Nanobody mutations against a GntR family regulator

The target is a GntR family transcriptional regulator from Flavobacteriaceae.

Target sequence: MVQKITLRDQVKNFLQDQMINGELSFGERISLPVLAKKLNVSVTPIREALTQLQHADIVEAIPNRGFFLPQPNIEKVSELYPIIANLEYLGVSESSYNKKDIDTLEKLFEKENSYNNPVDRIQSDIKFHQILLKNYKNDSLKNILYDLKLRVFIYEFYYMKDANLAKVSSDYHKNVIASIKNGNTLKAAELIKESWLTSIPFIQGYFKQKTS

Starting nanobody, numbered sequentially rather than by an antibody scheme: DVQLVESGGGLVQAGGSLRLSCAASGFSLSSYYSYWGRQAPGKGREWVSGISRSGEIKAYASSVKGRFTISRDNAKNTLYLQMNNLKPEDTALYYCVKMTYPPSSLSILGPYYGYWGQGTQVTVSS

Predicted complex (target, then binder):
């Protein structure tokens, strides 16, 4: 179902696309003129939308300097990833999957194995998790997950830059599909939770080295 | 009661091999994701290799893939790291880490960080 999209959500989606495409990184300035032109509005409503996103901790405002993506924060990684992992565990553990769902997951997994750039990898991963939760009835949980995943998307992008770690993510997807095919949804949920949690040591190590 | 005791480090020539062991007590290694980390002098901690709870998924940092092999012996409750073709860059204090993640609803918001062993020194001479 397509929901009405506010300007705040349109700005959020555009920033997400820039992050996914590698066009906007941690600590970079957000261009209000580019947003205003792309969304066909003046800069005043764009600034208001960015202020709303700042309140949600998705962007940062620096007085007299404008809006920025936040700097990397390794403590936030250790706070947010367990929340995401456990909410996805809940959603998957209470979902049911039919043959069409399984076929869709398998087709996505087969394409995933051919990707050799981080943009395609992160987009495939987002789609995989969306399919896993599409039958879950609690839209409140899915909305919370969406917002949390936006806050961590750039960390996930850096994870996917490492082809060996992207392969590990793909191996988790393979085992999730196998578990669903065997009727073991609880095991699939456990694997999804584990896959989120196992990213944390890499992400924290990567950004801790950059700050020193 | 949770303990992780690393051993098997030492001085070795470049191109040589070492096998690190991490004996776990107070918990079952098969119930948690475990990994090896390392810290070189003057540098931050680096994740090296991890193994899934089932043992079926093994992961390696790009700097060690093809040279290091992680394994686990559930009967001995021991995690291993076989390190081959060692390079001077591999010189570091190596730690075994049990990843603590919320096994219950009361810990869902708690810090994720693992329980660390004391470490075992690996020194690779050129």

All structures and binding effects described here are computed by a model, not measured in experiments.

Trial 1. What does E56K/I57R, in the nanobody's CDR2, do to the starting design?

Prediction: It scores far below the start, with no reliable binding mode. Binder Ile57 had rested against target Asp171 and Tyr172, while Glu56 grazed target Asn175. Two long, positively charged side chains may fit this patch poorly.

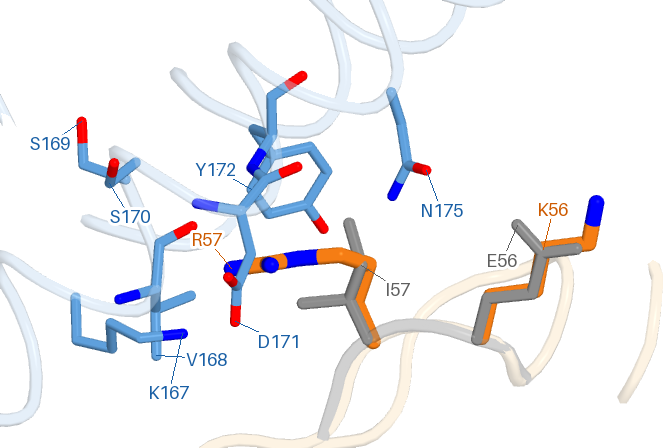
E56K/I57R on the earlier pose near target Asp171, Tyr172 and Asn175, with old side chains gray, new ones orange and target residues blue. Here and below, any dashes link polar atoms that lie close in one sampled model; a bond that most other predictions lack is treated as absent in the text.

Trial 2. How does S52G/Y112F compare with the start?

Prediction: It is inferior by the score, and its placement is uncertain. In CDR2, Ser52 lightly touched target Tyr172 and Glu194; in CDR3, Tyr112 lay against target Ile200. Each mutation removes a hydroxyl, and glycine may also loosen the loop.

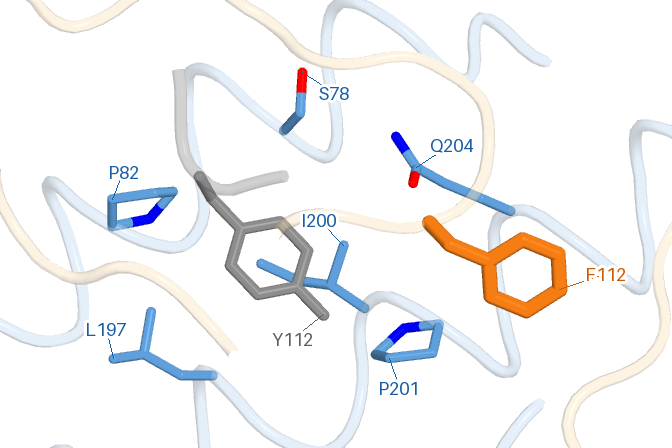
Y112F on the earlier pose, near target Pro82, Leu197 and Ile200.

Trial 3. What follows from Y101F/Y113M in CDR3?

Prediction: The pair is predicted to weaken binding relative to the start, leaving no dependable pose. Binder Tyr101 had met target Leu197, and Tyr113 had no stable partner. Phenylalanine could preserve a nonpolar contact, so the contacts do not explain the decline.

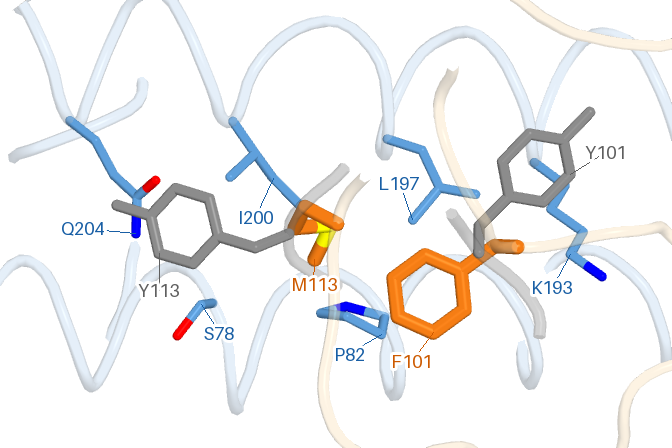
Y101F/Y113M near target Pro82, Leu197 and Ile200.

Trial 4. How does the start respond to R53T/M99V?

Prediction: The variant scores below it and cannot be placed confidently. Arg53 in CDR2 had a backbone hydrogen bond with target Glu194, and Met99 in CDR3 reached target Leu197 and Pro201. The shorter valine may fall short of that nonpolar surface.

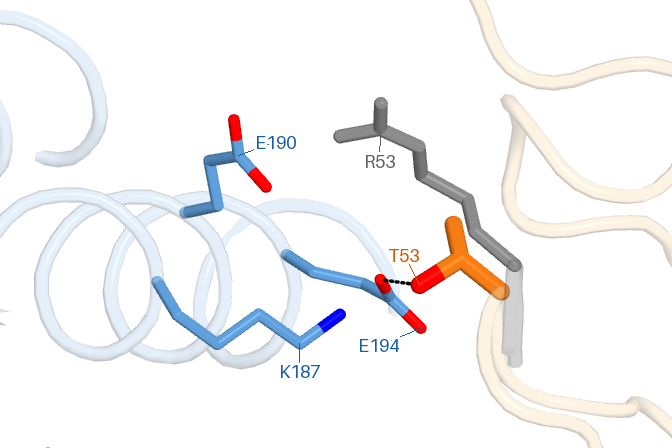
R53T near target Glu190 and Glu194.

Trial 5. What about Y33W/M99V?

Prediction: It is predicted to be strongly deleterious against the start, and the pose is unresolved. Tyr33 in CDR1 had leaned on target Thr198. Tryptophan may crowd that spot, though valine's shorter reach at binder position 99 could also contribute.

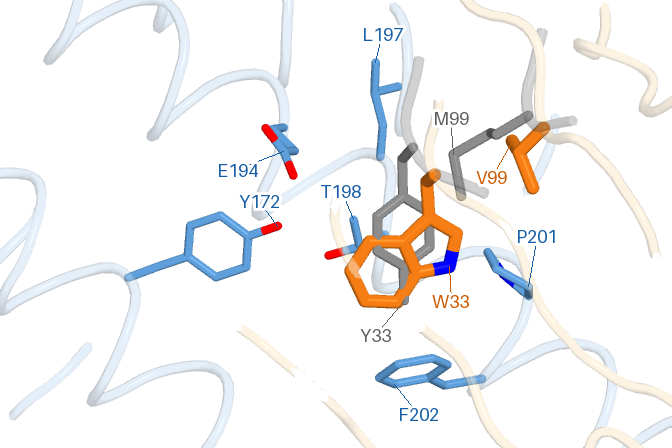
Y33W/M99V near target Leu197, Thr198 and Pro201.

Trial 6. How does Y33Q/Y35M, in CDR1, fare?

Prediction: It falls far below the start by the score, without a trustworthy pose. The two binder tyrosines had covered target Thr198 and Pro201. Flexible side chains may supply less well-shaped packing than the rings did.

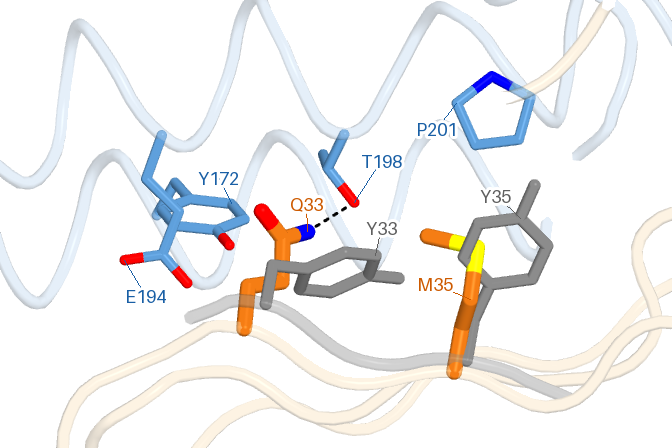
Y33Q/Y35M near target Thr198 and Pro201.

Trial 7. What is the effect of R53T/E56D?

Prediction: It is predicted to strengthen binding over the start and becomes the running best. The pose shifts. Binder Thr53 keeps the backbone hydrogen bond and packing with target Glu194 and adds a side-chain hydrogen bond. Asp56 hydrogen-bonds to target Asn175, which Glu56 only grazed. Short polar groups seem to suit these partners, although R53T also appeared in trial 4 and cannot be credited alone.

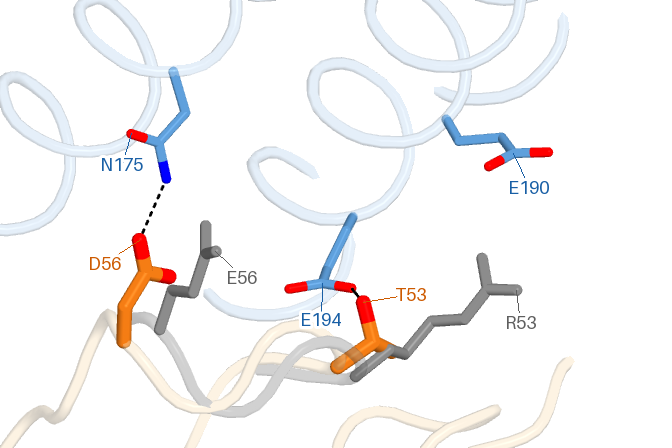
R53T/E56D near target Asn175 and Glu194.

Trial 8. With R53T/E56D carried forward, what does Y33R/Y113N do?

Prediction: It scores far below the running best, and no pose is convincing. Binder Tyr33 had contacted target Glu194 and Thr198, while Tyr113 skimmed target Ile200. Trading both rings for polar side chains probably sacrifices packing, even with an acidic partner near the arginine.

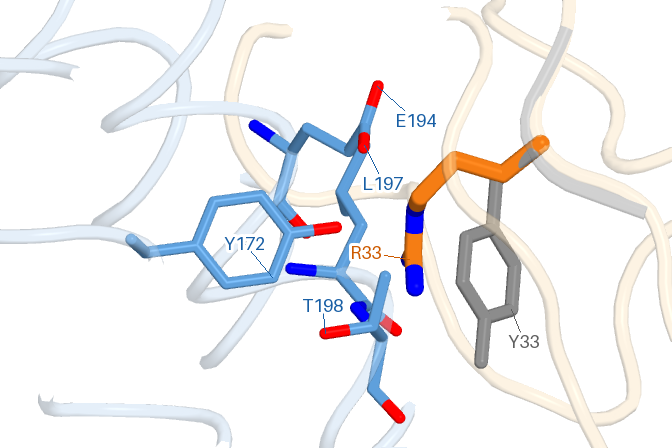
Y33R on the earlier pose, near target Glu194, Leu197 and Thr198.

Trial 9. How does Y33F/D56L compare with the running best?

Prediction: Binding is predicted to weaken greatly, and the placement becomes unreliable. Binder position 33 loses only a hydroxyl beside target Glu194 and Thr198. Leucine cannot reproduce Asp56's hydrogen bond to target Asn175, a plausible but unisolated cause.

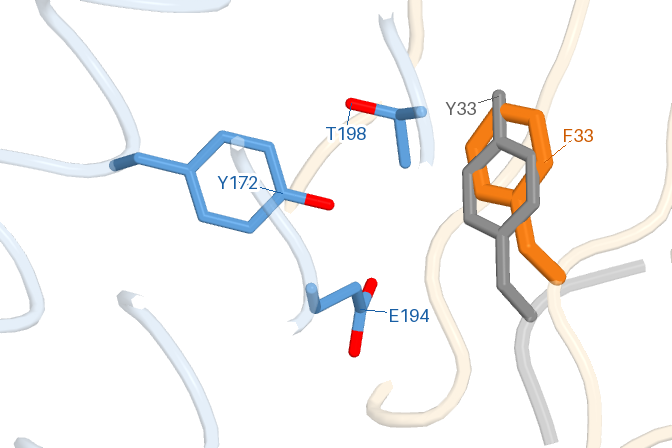
Y33F near target Tyr172, Glu194 and Thr198.

Trial 10. What comes of Y101I/Y112I?

Prediction: The pair is predicted to be neutral and is not kept. In a shifted pose, binder Ile101 adds target Leu197 to the existing Pro82 contact. Ile112 lies against target Ser78, Pro82 and Ile200, whereas Tyr112 brushed Gln204. Binder Pro102 and Ser105 gain backbone hydrogen bonds to target Lys193, but Met99 leaves target Pro201. This patch appears to accept aliphatic side chains as well as rings.

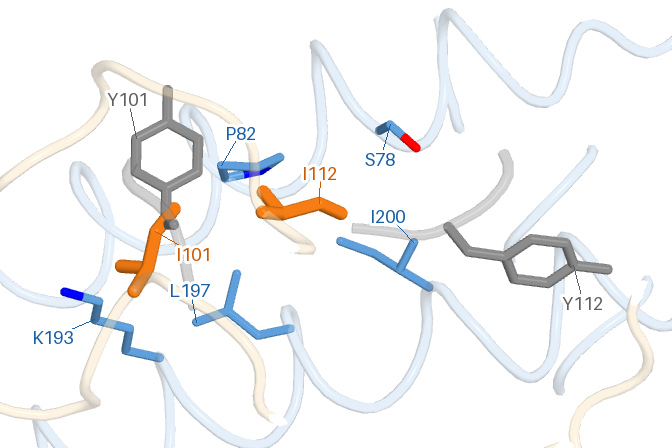
Y101I/Y112I near target Pro82, Leu197 and Ile200, with the old binder laid onto the new pose.

Trial 11. Where does Y35W/G110R stand?

Prediction: It scores level with the running best, which is retained. Binder Trp35 covers target Pro201 as tyrosine did, and Arg110 in CDR3 only skims target Ser78 and Glu79, where glycine skimmed Ser78. Binder Pro103 and Ser105 gain backbone hydrogen bonds to target Lys193, while Met99 loses Pro201. One aromatic ring seems able to replace another here.

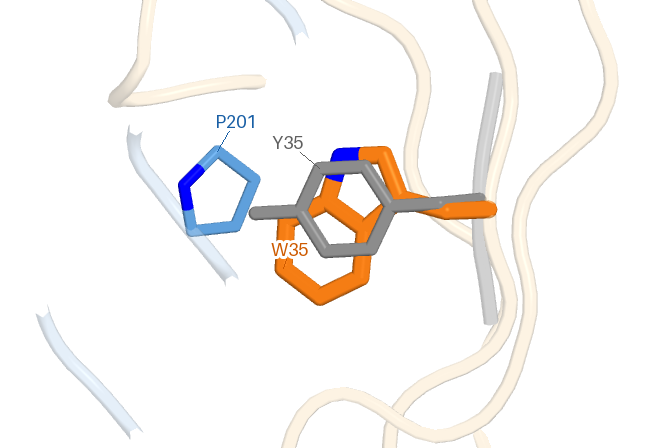
Y35W beside target Pro201.

Trial 12. What happens with Y33I/P103V?

Prediction: It is far superior by the score and becomes the running best. As the pose shifts, binder Ile33 keeps target Glu194 and Thr198 and adds Leu197. In CDR3, Pro103 had no stable contact, but Val103 makes a backbone hydrogen bond to target Lys193, as does Ser105. Binder Ile108 gains target Ile83, Met99 loses target Leu197 and Pro201, and framework Arg45 nears the like-charged target Lys208.

Compact isoleucine may seat better against the target helix, and removing proline may free the loop. Neither mutation is isolated, and backbone bonds to Lys193 also arose in the neutral trials, so they hardly explain the gain alone.

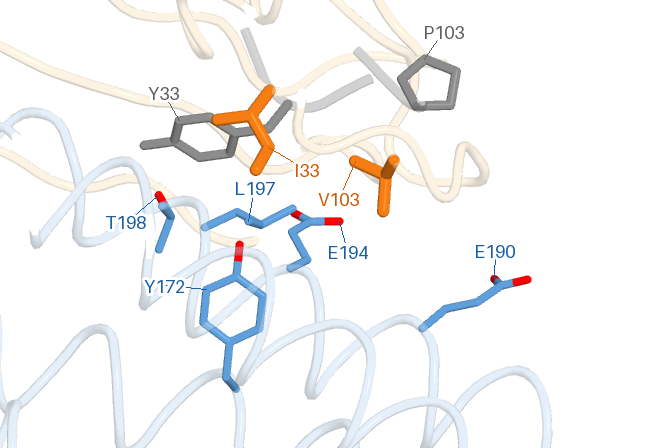
Y33I/P103V near target Glu194, Leu197 and Thr198.

Trial 13. With Y33I/P103V also carried forward, what does S105F/Y113F do?

Prediction: It is predicted to be deleterious. Binder Phe105 keeps the backbone bond to target Lys193. Tyr113 had hydrogen-bonded to the backbone of target Leu197; Phe113 contacts Leu197, Ile200 and Pro201 but lacks the hydroxyl for that bond, which may account for the decline.

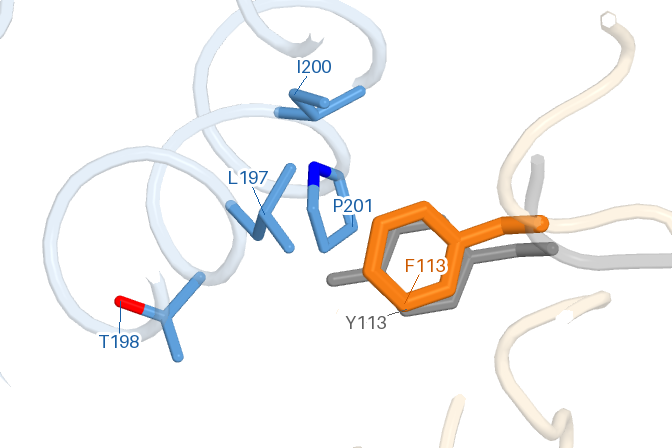
Y113F near target Leu197, Ile200 and Pro201.

Trial 14. How does Y35Q/S104R perform?

Prediction: It scores below the running best. Binder Gln35 still meets target Pro201, and Arg104 in CDR3 forms a salt bridge with target Glu190, whereas serine grazed Lys193. However, the hydrogen bonds from binder Asp56 to target Asn175 and Tyr113 to target Leu197 disappear, as does Ile108's contact with target Pro82. The salt bridge and other new contacts apparently do not compensate.

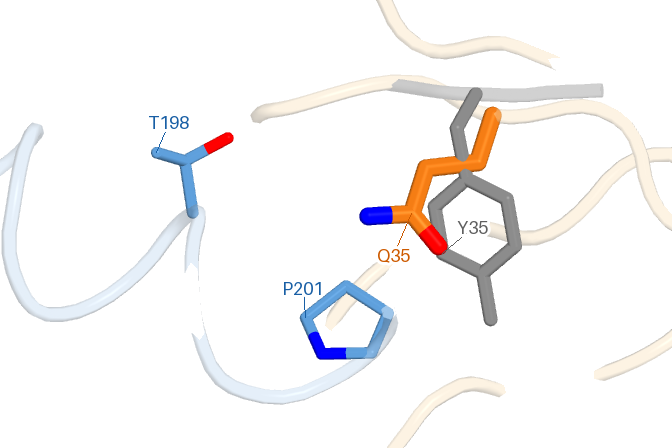
Y35Q near target Thr198 and Pro201.

Trial 15. What results from Y35R/L106Y?

Prediction: It is greatly inferior to the running best by the score. Binder Arg35 remains against target Pro201. Tyr106 in CDR3 contacts target Asn86 and Tyr89, whereas leucine only brushed Asn86 and Lys193. Framework Ser62 loses its hydrogen bond to target Asn164, though Arg45 moves away from Lys208. These contacts explain little of so large a drop; a charge beside nonpolar Pro201 may be costly.

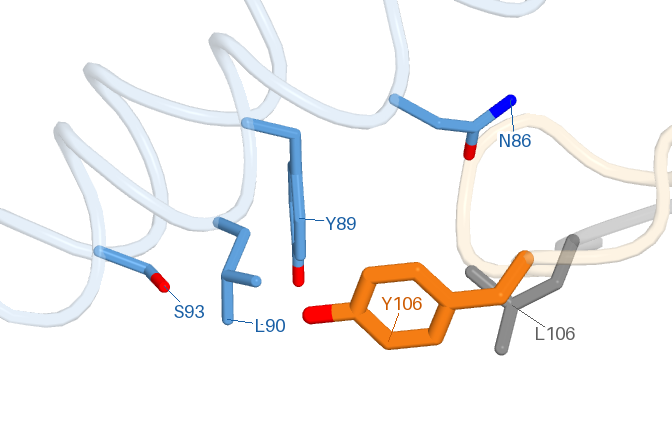
L106Y near target Asn86 and Tyr89.

Trial 16. What is the outcome of I33R/T53A?

Prediction: The pair is predicted to weaken binding sharply relative to the running best, with no credible pose. Arginine places a charge where binder Ile33 met target Glu194, Leu197 and Thr198. Alanine lacks the hydroxyl that Thr53 offered Glu194. Either change could be responsible.

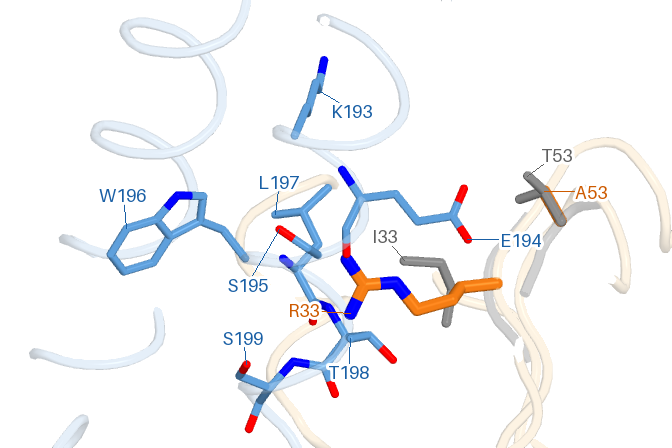
I33R/T53A on the earlier pose, near target Glu194, Leu197 and Thr198.

The overall best is the design from trial 12, carrying Y33I/R53T/E56D/P103V. It scores far above the start, and its predicted interface is confident.

Final sequence: DVQLVESGGGLVQAGGSLRLSCAASGFSLSSYISYWGRQAPGKGREWVSGISTSGDIKAYASSVKGRFTISRDNAKNTLYLQMNNLKPEDTALYYCVKMTYPVSSLSILGPYYGYWGQGTQVTVSS

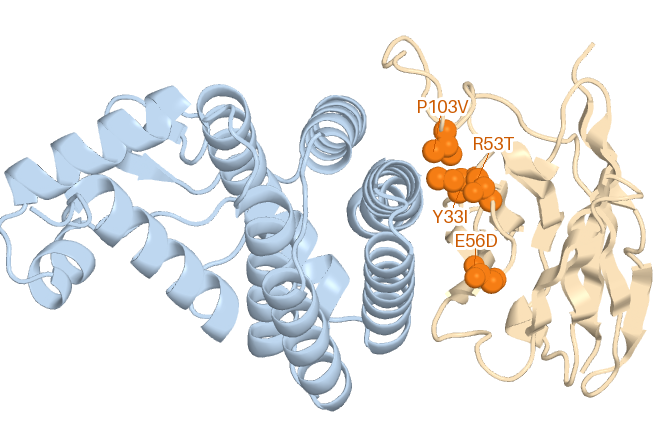
The whole final complex, with the target pale blue, the binder pale orange and side chains that differ from the start as orange spheres.

What does this target want from a binder? The predictions favor nonpolar cover for target Leu197, Thr198, Ile200 and Pro201: isoleucine at binder position 33, an aromatic ring at 35, and tyrosine at 113, whose hydroxyl can reach the Leu197 backbone. Binder Ile108 and Tyr112 extend this cover to target Pro82 and Ile83. Short polar side chains, Thr53 and Asp56, are favored opposite target Glu194 and Asn175, with the backbone of Val103 and Ser105 meeting target Lys193. Binder Trp47, Ile57, Ala59 and Ser62 complete the modelled interface along the target stretch from Asp162 to Tyr172.

The predictions argue against arginine or glutamine at binder positions 33 and 35, positive charges at 56 and 57, and loss of the hydrogen-bonding groups at 53, 56 and 113. Since every trial paired mutations, these preferences remain inferences.